Side-chain replacements in an antibody against a Bradyrhizobium DUF6894 protein

The starting design is an antibody Fv whose heavy and light chains both rest against the target, a DUF6894 domain-containing protein from Bradyrhizobium.

Starting design: VH: EVKLEESGGGLVQPGGSLKLSCAASGFELEVRQSSWVRQTPDKRLELVAATFQPKSFKYYPDSVKGRFTISRDRAKNTLYLQMSSLKSEDTAMYYCTRTEGDDYNFFDYWGQGTLVTVSA VL: DIVMTQSQKFMSTSVGDRVTVTCKASQNIDNGTAWYQQKPGQSPKGLIYSATDLASGVPDRFIGSGSGTDFTLTISNVQSGDLAEYFCQQAFRFPYTFGAGTKLELK

Target: MPMTRYYFDLRDGGGLAIDEEGMEMSNFGAVQEEAARALADVIRDSFRGHSLHQIAIEVRDGDGPVLEVAIAWRSCRLDS

Modelled complex:
């Protein structure tokens, strides 16, 4: 029942972009779903200029890391 | 039609603080990436803060992490950089930048810059 | 972090010439390179993105090429207004980083 604040950081190679706001959630399934959704949104918006790439959402709470959701993809133009 | 205008630079002593502002017109700062890039006296360019959608992720390089904070005020269409514990190596021209459209990877728009000088 | 190396800090040219500025990435970055022009006293301006694509309003005498680790910006028919500093940037993987710049000078 208690809400816990989770932070959804973006990992891209050596670069880590921090979620400073976080979201309060009471259910770890919701945390998993939010991490997956955030990852999908980042891929949609970062697709251009990346023919092979790997990124992750690293989720933490007040006690430290709790979940990582990662994806790798490749794309290439076939008309060049 | 698109304009970014930085302000708040000046002369400050080491250990001091400044808050830079970037007023945007002709578009909204709700776009995917807004950032601060600095140019040191030797002309070297360095990204020092960035914020992205969807979660308003914030990035800082190790050289400024813990000392600089990027933020925005959607109502005022303004991007901020709060700088603290300033060092002489922070002396630079600070540019507000943002990307056009869906391209998070490129710095499409740049303001005129605001000069920060950190000197005893 | 990915290091972008511009080995020539200065290049001399004449109006009407063809000049090539180079940039080398410390790892394969596919076509993830951008180029910026900075004239004296001005802010940087985007020229090329995705290694080859011209930004809006940029003359087609600016030609980007390369992939992987080796990238070039070629300026054909150099104009006096092209005398500026040119920076490459990797746009492949966060954090995005810049080369140290190449200053194009007359003669």
């Amino acid at each position: 029942m208690p809400m816990t604040r989770y932070y959804f950081d973006l990992r891209d190679g050596g670069g880590l972009a921090i979620d400073e706001e976080g979201m309060e959630m009471s259910n770890f399934g919701a945390v998993q779903e939010e991490a997956a959704r955030a990852l999908a949104d980042v891929i949609r918006d970062s697709f251009r200029g990346h023919s092979l790439h790997q990124i992750a959402i690293e989720v933490r709470d007040g006690d430290g890391p709790v979940l990582e959701v990662a994806i790798a993809w490749r794309s290439c133009r076939l008309d060049s | 039609e698109v304009k970014l205008e930085e302000s708040g630079g000046g002369l400050v002593q080491p250990g001091g603080s400044l808050k830079l502002s970037c007023a945007a017109s002709g578009f909204e700062l709700e776009v995917r990436q807004s950032s601060w890039v600095r140019q040191t006296p030797d002309k070297r360019l360095e990204l020092v803060a960035a914020t992205f959608q969807p979660k308003s992720f914030k990035y800082y390089p190790d050289s400024v992490k813990g000392r600089f904070t990027i933020s925005r005020d959607r109502a005022k269409n303004t991007l901020y950089l709060q700088m603290s514990s300033l060092k002489s190596e922070d002396t630079a021209m600070y540019y507000c930048t943002r990307t056009e459209g869906d391209d998070y990877n490129f710095f499409d728009y740049w303001g005129q810059g605001t000069l920060v000088t950190v000197s005893a | 972090d990915i290091v972008m190396t511009q080995s020539q800090k200065f290049m001399s040219t004449s109006v009407g010439d063809r000049v090539t500025v180079t940039c080398k990435a410390s790892q394969n970055i596919d076509n993830g390179t951008a180029w910026y022009q900075q004239k004296p006293g001005q802010s940087p301006k985007g020229l090329i993105y995705s290694a080859t694509d011209l930004a809006s309003g940029v003359p087609d005498r600016f030609i980007g090429s390369g992939s992987g680790t080796d990238f070039t910006l070629t300026i054909s028919n150099v104009q006096s207004g092209d005398l500026a500093e040119y920076f490459c940037q990797q746009a492949f993987r966060f954090p995005y980083t810049f080369g140290a710049g190449t200053k194009l000078e007359l003669k």

All structures and binding changes here are computed predictions, not experimental observations. The prefixes H: and L: mark the antibody's heavy and light chains, each numbered sequentially. Unprefixed residues, such as histidine H50, are the target's.

The second heavy-chain loop lies along a target strand, where H:K58 pairs backbones with I18 and forms a salt bridge to E20. Nearby, H:F57 rests on D9, L10, A17 and V42, and H:K55 pairs with helix residue E34. The light chain meets the stretches around D12 and H50. Each mutant builds on the running best, initially this design.

Problem: L:D30 touches and hydrogen-bonds to S51. Gain, loss or no change in predicted binding from L:D30G?

Solution: No real change, so the running best stays. Glycine only grazes S51, while a new hydrogen bond from H:N105 to H50 may compensate.

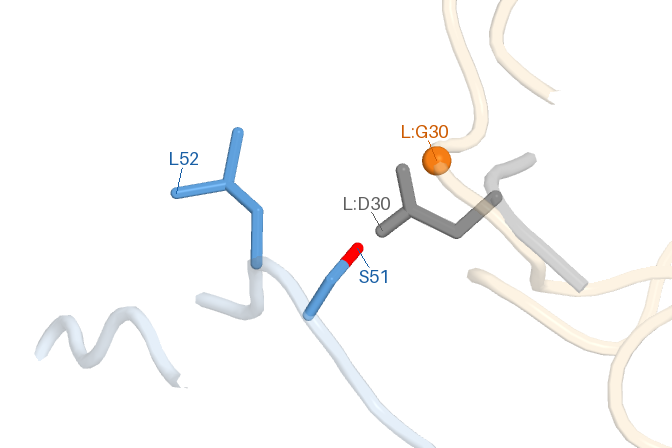
L:D30G beside S51 and L52, with the old side chain gray, the new one orange and target residues blue. Throughout, dashed lines are the polar contacts of just the one model drawn; the text counts only contacts that most of the models share.

Problem: H:R32 forms a salt bridge with D45 near the like-charged R44, and H:Y59 rests on A17. Is complex formation favoured or disfavoured by H:R32H with H:Y59H?

Solution: Disfavoured, in the prediction, and neither is kept. The mutant cannot be placed reliably on the target, so contacts offer no explanation.

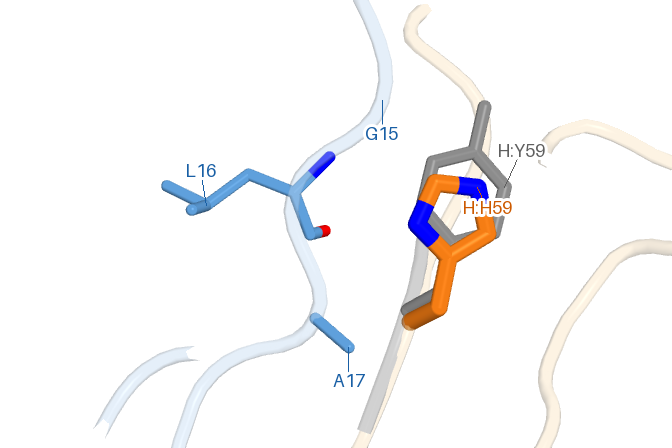
H:Y59H beside G15, L16 and A17.

Problem: H:G101 has no stable contact, while L:R93 lies against D12, G13 and H53, pairing its charge with D12. Would a mutant with H:G101V and L:R93Y lose grip on the target?

Solution: No, its predicted grip tightens, and it becomes the running best. Tyrosine keeps the same neighbours without the salt bridge, suggesting that a broad ring can serve in place of a charge. Valine finds no lasting contact, but its contribution cannot be separated.

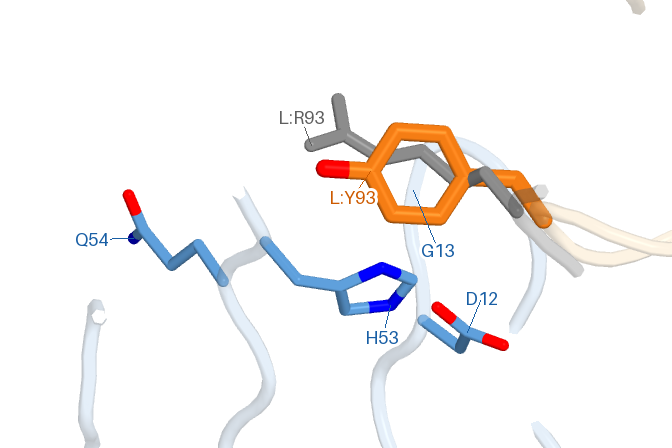
L:R93Y beside D12, G13 and H53.

Problem: H:K55 forms a salt bridge with E34, and L:Y93 covers D12, G13 and H53. Should I prioritize H:K55T with L:Y93F when choosing binders to make?

Solution: No, predicted binding falls, and both are dropped. Threonine loses E34, phenylalanine retains only H53, and H:R32 stops packing against D45. Removing either the lysine's charge or the tyrosine's hydroxyl could be responsible.

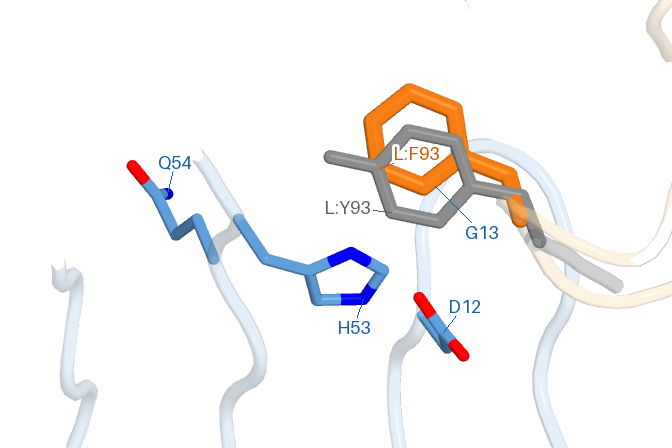
L:Y93F beside D12, G13 and H53.

Problem: H:Q53 has no regular partner, H:P54 touches D41, L:F92 meets H50 and H53, and L:F94 meets D12 and G15. What is the binding outcome of H:Q53R, H:P54V, L:F92Y and L:F94I together?

Solution: A predicted improvement, and all four enter the running best. Arginine forms a salt bridge with D45, and valine adds nonpolar contact with V42. Tyrosine hydrogen-bonds to the L52 backbone, the isoleucine's backbone to D12 and G15, and L:N31 to H50. Any of these may help.

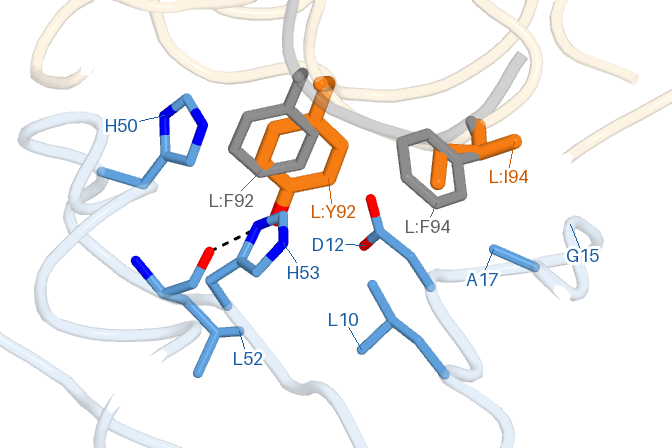
L:F94I and L:F92Y with D12, G15, H50, L52 and H53.

Problem: H:F57 lies on D9, L10, A17 and D19, and H:V101 grazes D45. L:N31 bonds to H50, while L:Y92 engages H50, L52 and H53. Gain, loss or no change from H:F57Y, H:V101Y, L:N31R and L:Y92N?

Solution: A large predicted loss, and the running best stands. No dependable bound arrangement emerges, so the loss cannot be traced to a particular contact or replacement.

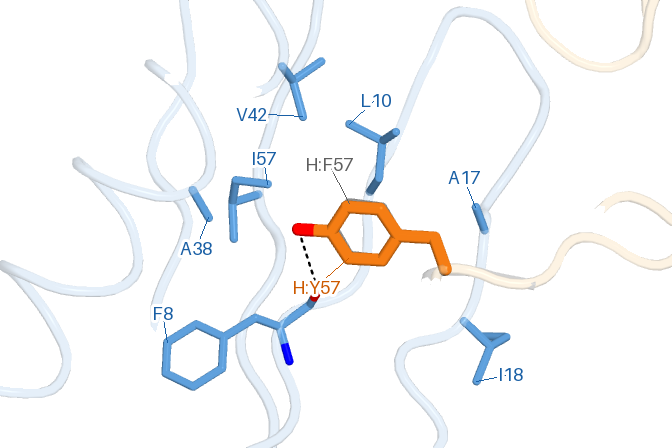
H:F57Y among F8, L10, A17 and V42.

Problem: H:F57 rests on D9, L10, A17 and D19, and L:Y93 on D12, G13 and H53. Is complex formation favoured or disfavoured by H:F57Y with L:Y93G?

Solution: Disfavoured, as modelled, so neither carries forward. The new tyrosine keeps the old contacts and bonds to the F8 backbone, whereas glycine merely brushes D12. Lost packing at L:93 is the likelier cause, though it is not isolated.

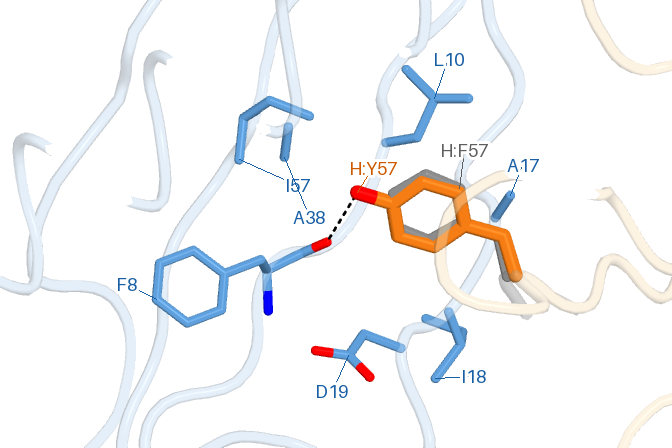
H:F57Y among F8, L10, A17 and D19.

Problem: H:Y104 leans on R48 and bonds to its backbone, while L:Y96 skims D12. Would a mutant with H:Y104R and L:Y96W lose grip?

Solution: No, its predicted grip stays about the same, and it is not adopted. Neither new residue holds a contact, which suggests that the tyrosines' interactions are dispensable.

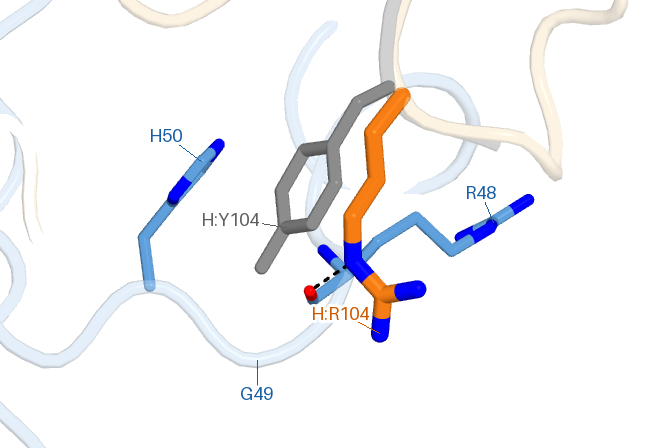
H:Y104R near R48, G49 and H50.

Problem: L:D30 touches H50 and hydrogen-bonds to S51 and L52. L:Y92 lies against H50 and H53 and bonds to the L52 backbone. Should I prioritize L:D30N with L:Y92V?

Solution: No, predicted binding falls, and the running best stays. Asparagine only rests on S51, and valine scarcely reaches D12 and H53. Since glycine is tolerated at L:30 in the starting design, the missing ring may matter more, although the aspartate's bonds are now more extensive.

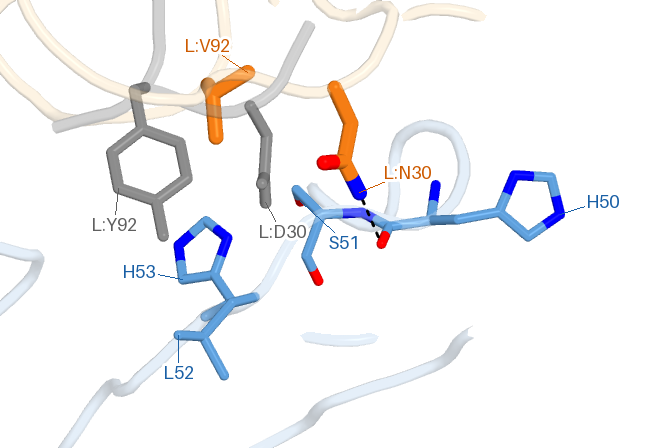
L:D30N and L:Y92V beside H50, S51, L52 and H53.

Problem: H:Y104 still touches R48 and bonds to its backbone. What is the binding outcome of H:Y104V?

Solution: No meaningful shift is predicted, and tyrosine stays. Valine settles against D45 and S46 while H:D103 takes up contact with R48, so this loop appears able to trade one contact for another.

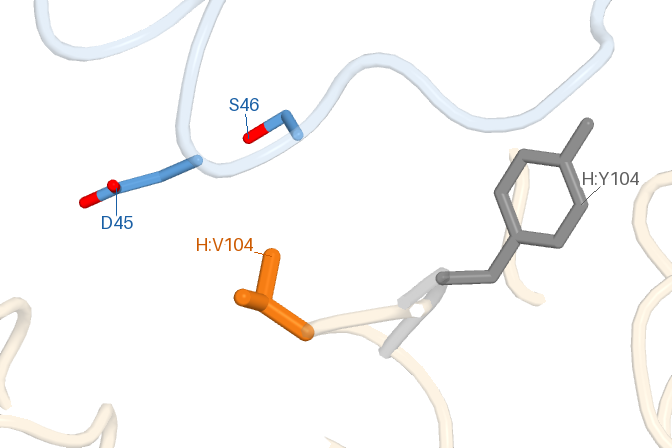
H:Y104V beside D45 and S46, with the old binder overlaid on the new pose.

Problem: L:P95 makes no sustained contact with the target. Gain, loss or no change from L:P95S?

Solution: A predicted gain, giving a new running best. Serine also stays clear of the target, and some interactions elsewhere disappear, including the backbone bond from L:I94 to G15. The contacts do not explain the gain. Removing proline's backbone constraint might let the loop sit more comfortably.

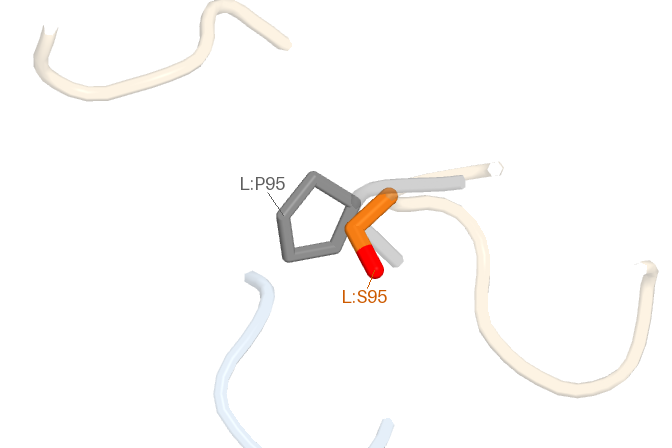
L:P95S, with no target residue close enough to draw.

Problem: H:K58 pairs backbones with I18 and forms a salt bridge with E20. Is complex formation favoured or disfavoured by H:K58F?

Solution: Strongly disfavoured in the prediction, so lysine stays. Phenylalanine preserves the backbone bond and still touches E20, but cannot balance its negative charge. Because this replacement comes alone, it points to the salt bridge as an important anchor.

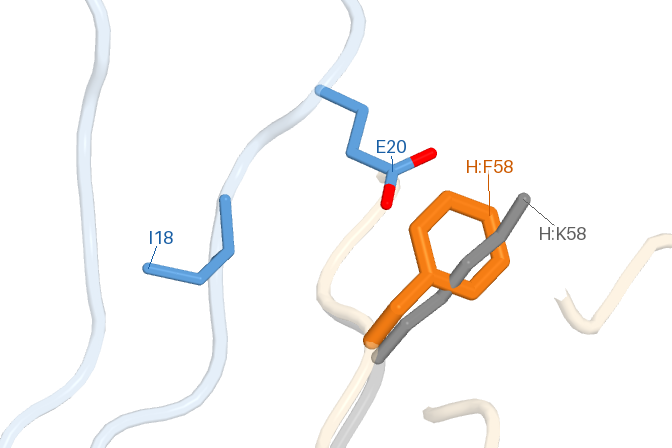
H:K58F beside I18 and E20.

Problem: H:F52 grazes A17, and L:Y93 covers D12, G13 and H53. Would a mutant with H:F52L and L:Y93H lose grip?

Solution: Yes, its grip is expected to loosen, and it is set aside. Leucine just brushes L10, histidine loses H53, and H:K55 no longer packs against E34. The smaller ring at L:93 may span its site poorly, though leucine could share the blame.

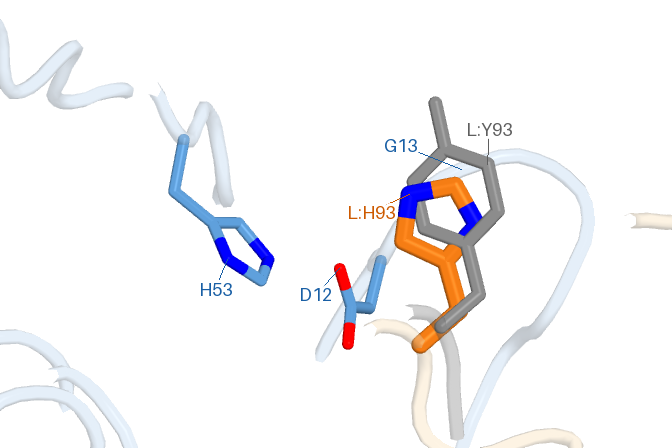
L:Y93H beside D12, G13 and H53.

Problem: H:Y104 now only skims S46, while L:Y93 spans D12, G13 and H53. Should I prioritize H:Y104G with L:Y93N?

Solution: No, computed binding falls, and the pair is dropped. Glycine grazes R48, asparagine keeps only D12, and H:K55 again loses its packing against E34. Given the tolerance at H:104, the reduced coverage at L:93 is the more plausible cause.

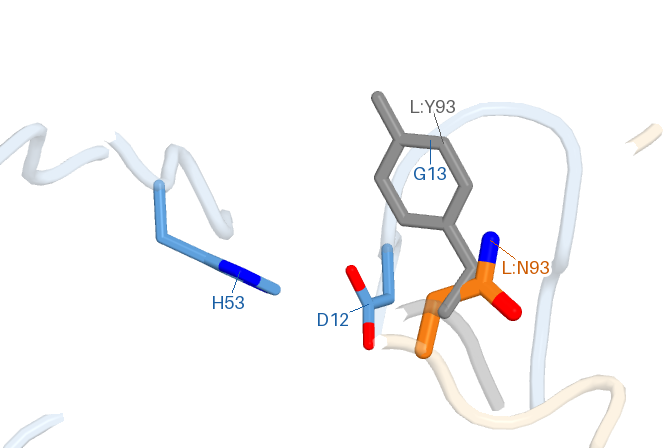
L:Y93N beside D12, G13 and H53.

Problem: H:V54 sits against A38, D41 and V42. L:I94 touches D12 and G15, its backbone bonding to D12. What is the binding outcome of H:V54L with L:I94F?

Solution: A predicted reduction, so the running best holds. Phenylalanine adds L10, L16 and A17, but leucine retains only D41. Compact valine may fit the helix better, or the bulky ring may displace its neighbours. Wider contact at one position does not guarantee a better design.

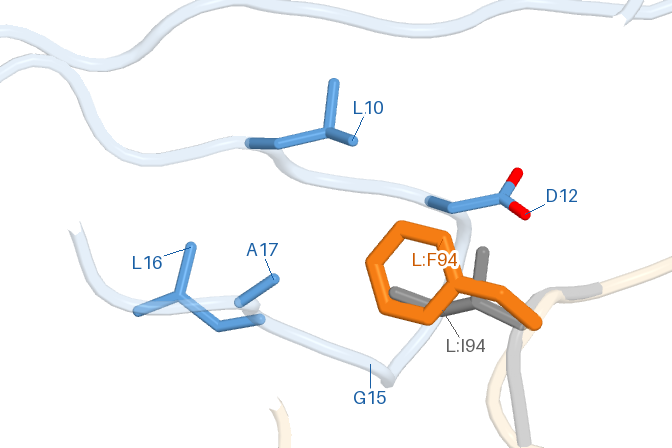
L:I94F among L10, D12, G15, L16 and A17.

Problem: H:F57 lies on D9, L10, A17 and D19, and H:Y104 skims S46. Gain, loss or no change from H:F57L with H:Y104G?

Solution: A predicted gain, and both join the running best. Leucine keeps the ring's partners and adds I18. Glycine has no lasting contact, but H:Q33 now bonds to S46 and H:V54 reaches D45. Trimming bulk at either position may let the heavy chain settle closer.

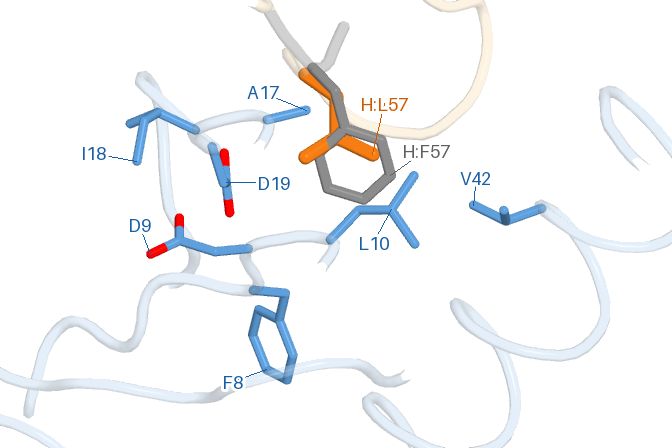
H:F57L among D9, L10, A17, I18 and D19.

Problem: H:S56 pairs backbones with E20 and hydrogen-bonds to E21. L:Y92 touches H50 and H53, bonding to H53 and the L52 backbone. Is complex formation favoured or disfavoured by H:S56Y with L:Y92F?

Solution: Disfavoured, as computed, and neither is kept. The new tyrosine reaches F8 and D19 and trades the E21 bond for one to E34, while H:V54 loses D41 and V42. Phenylalanine gives up the bonds to L52 and H53, though its backbone bonds to H50. Crowding near the helix and the missing hydroxyl are both plausible causes.

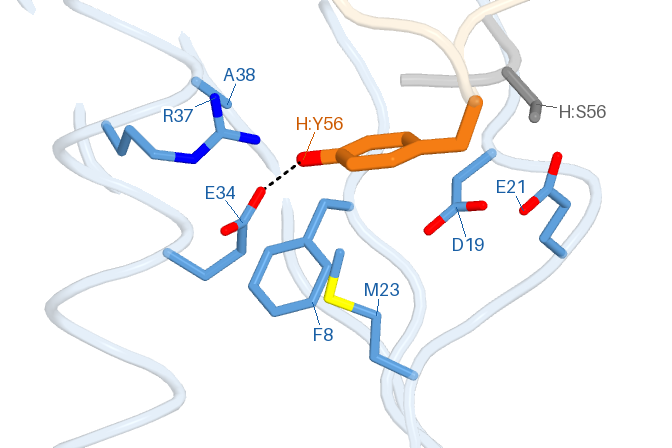
H:S56Y among F8, D19, E21 and E34.

Problem: L:Y92 still rests on H50 and H53 and bonds to L52 and H53. Would the L:Y92H mutant lose grip?

Solution: No, its predicted grip is about the same, and tyrosine stays. Histidine touches and hydrogen-bonds to H53, suggesting that a polar ring engaging this residue is enough.

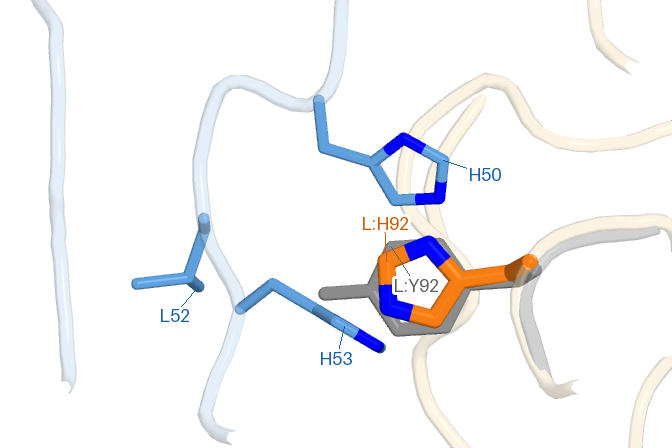
L:Y92H beside H50, L52 and H53.

The overall best design carries H:Q53R, H:P54V, H:F57L, H:G101V, H:Y104G, L:F92Y, L:R93Y, L:F94I and L:P95S. It is predicted to bind far better than the start, with a confidently modelled interface.

Final design: VH: EVKLEESGGGLVQPGGSLKLSCAASGFELEVRQSSWVRQTPDKRLELVAATFRVKSLKYYPDSVKGRFTISRDRAKNTLYLQMSSLKSEDTAMYYCTRTEVDDGNFFDYWGQGTLVTVSA VL: DIVMTQSQKFMSTSVGDRVTVTCKASQNIDNGTAWYQQKPGQSPKGLIYSATDLASGVPDRFIGSGSGTDFTLTISNVQSGDLAEYFCQQAYYISYTFGAGTKLELK

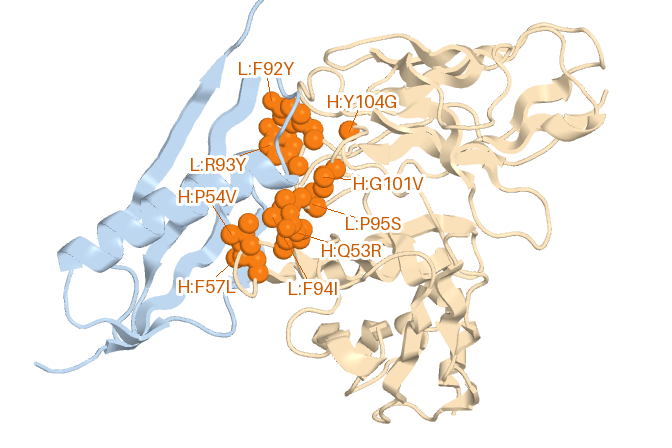
The final complex, with the target pale blue, the binder pale orange and side chains that differ from the start as orange spheres.

Against this target, the predictions favour a heavy-chain loop that pairs backbones with I18 and E20 and offers positive charges to the surrounding acids. The evidence is clearest for H:K58 facing E20, while support for H:K55 at E34 and H:R53 at D45 comes from combined replacements. Between these charges, the favoured design uses modest side chains: valine at H:54 against the helix, serine at H:56 beside E21 and leucine at H:57 across the strands.

On the light chain, the predictions favour a hydrogen-bonding ring, tyrosine or histidine, at L:92 beside H53, and tyrosine at L:93 spanning D12, G13 and H53. Isoleucine at L:94 holds D12, and serine is preferred to proline at L:95. H:104 tolerates very different residues.

The predictions argue most directly against exchanging the charge of H:K58 for a nonpolar ring. Less certainly, because these replacements come with others, they advise against added bulk at H:54 or H:56, a small or nonpolar side chain at L:92, and giving up the tyrosine at L:93.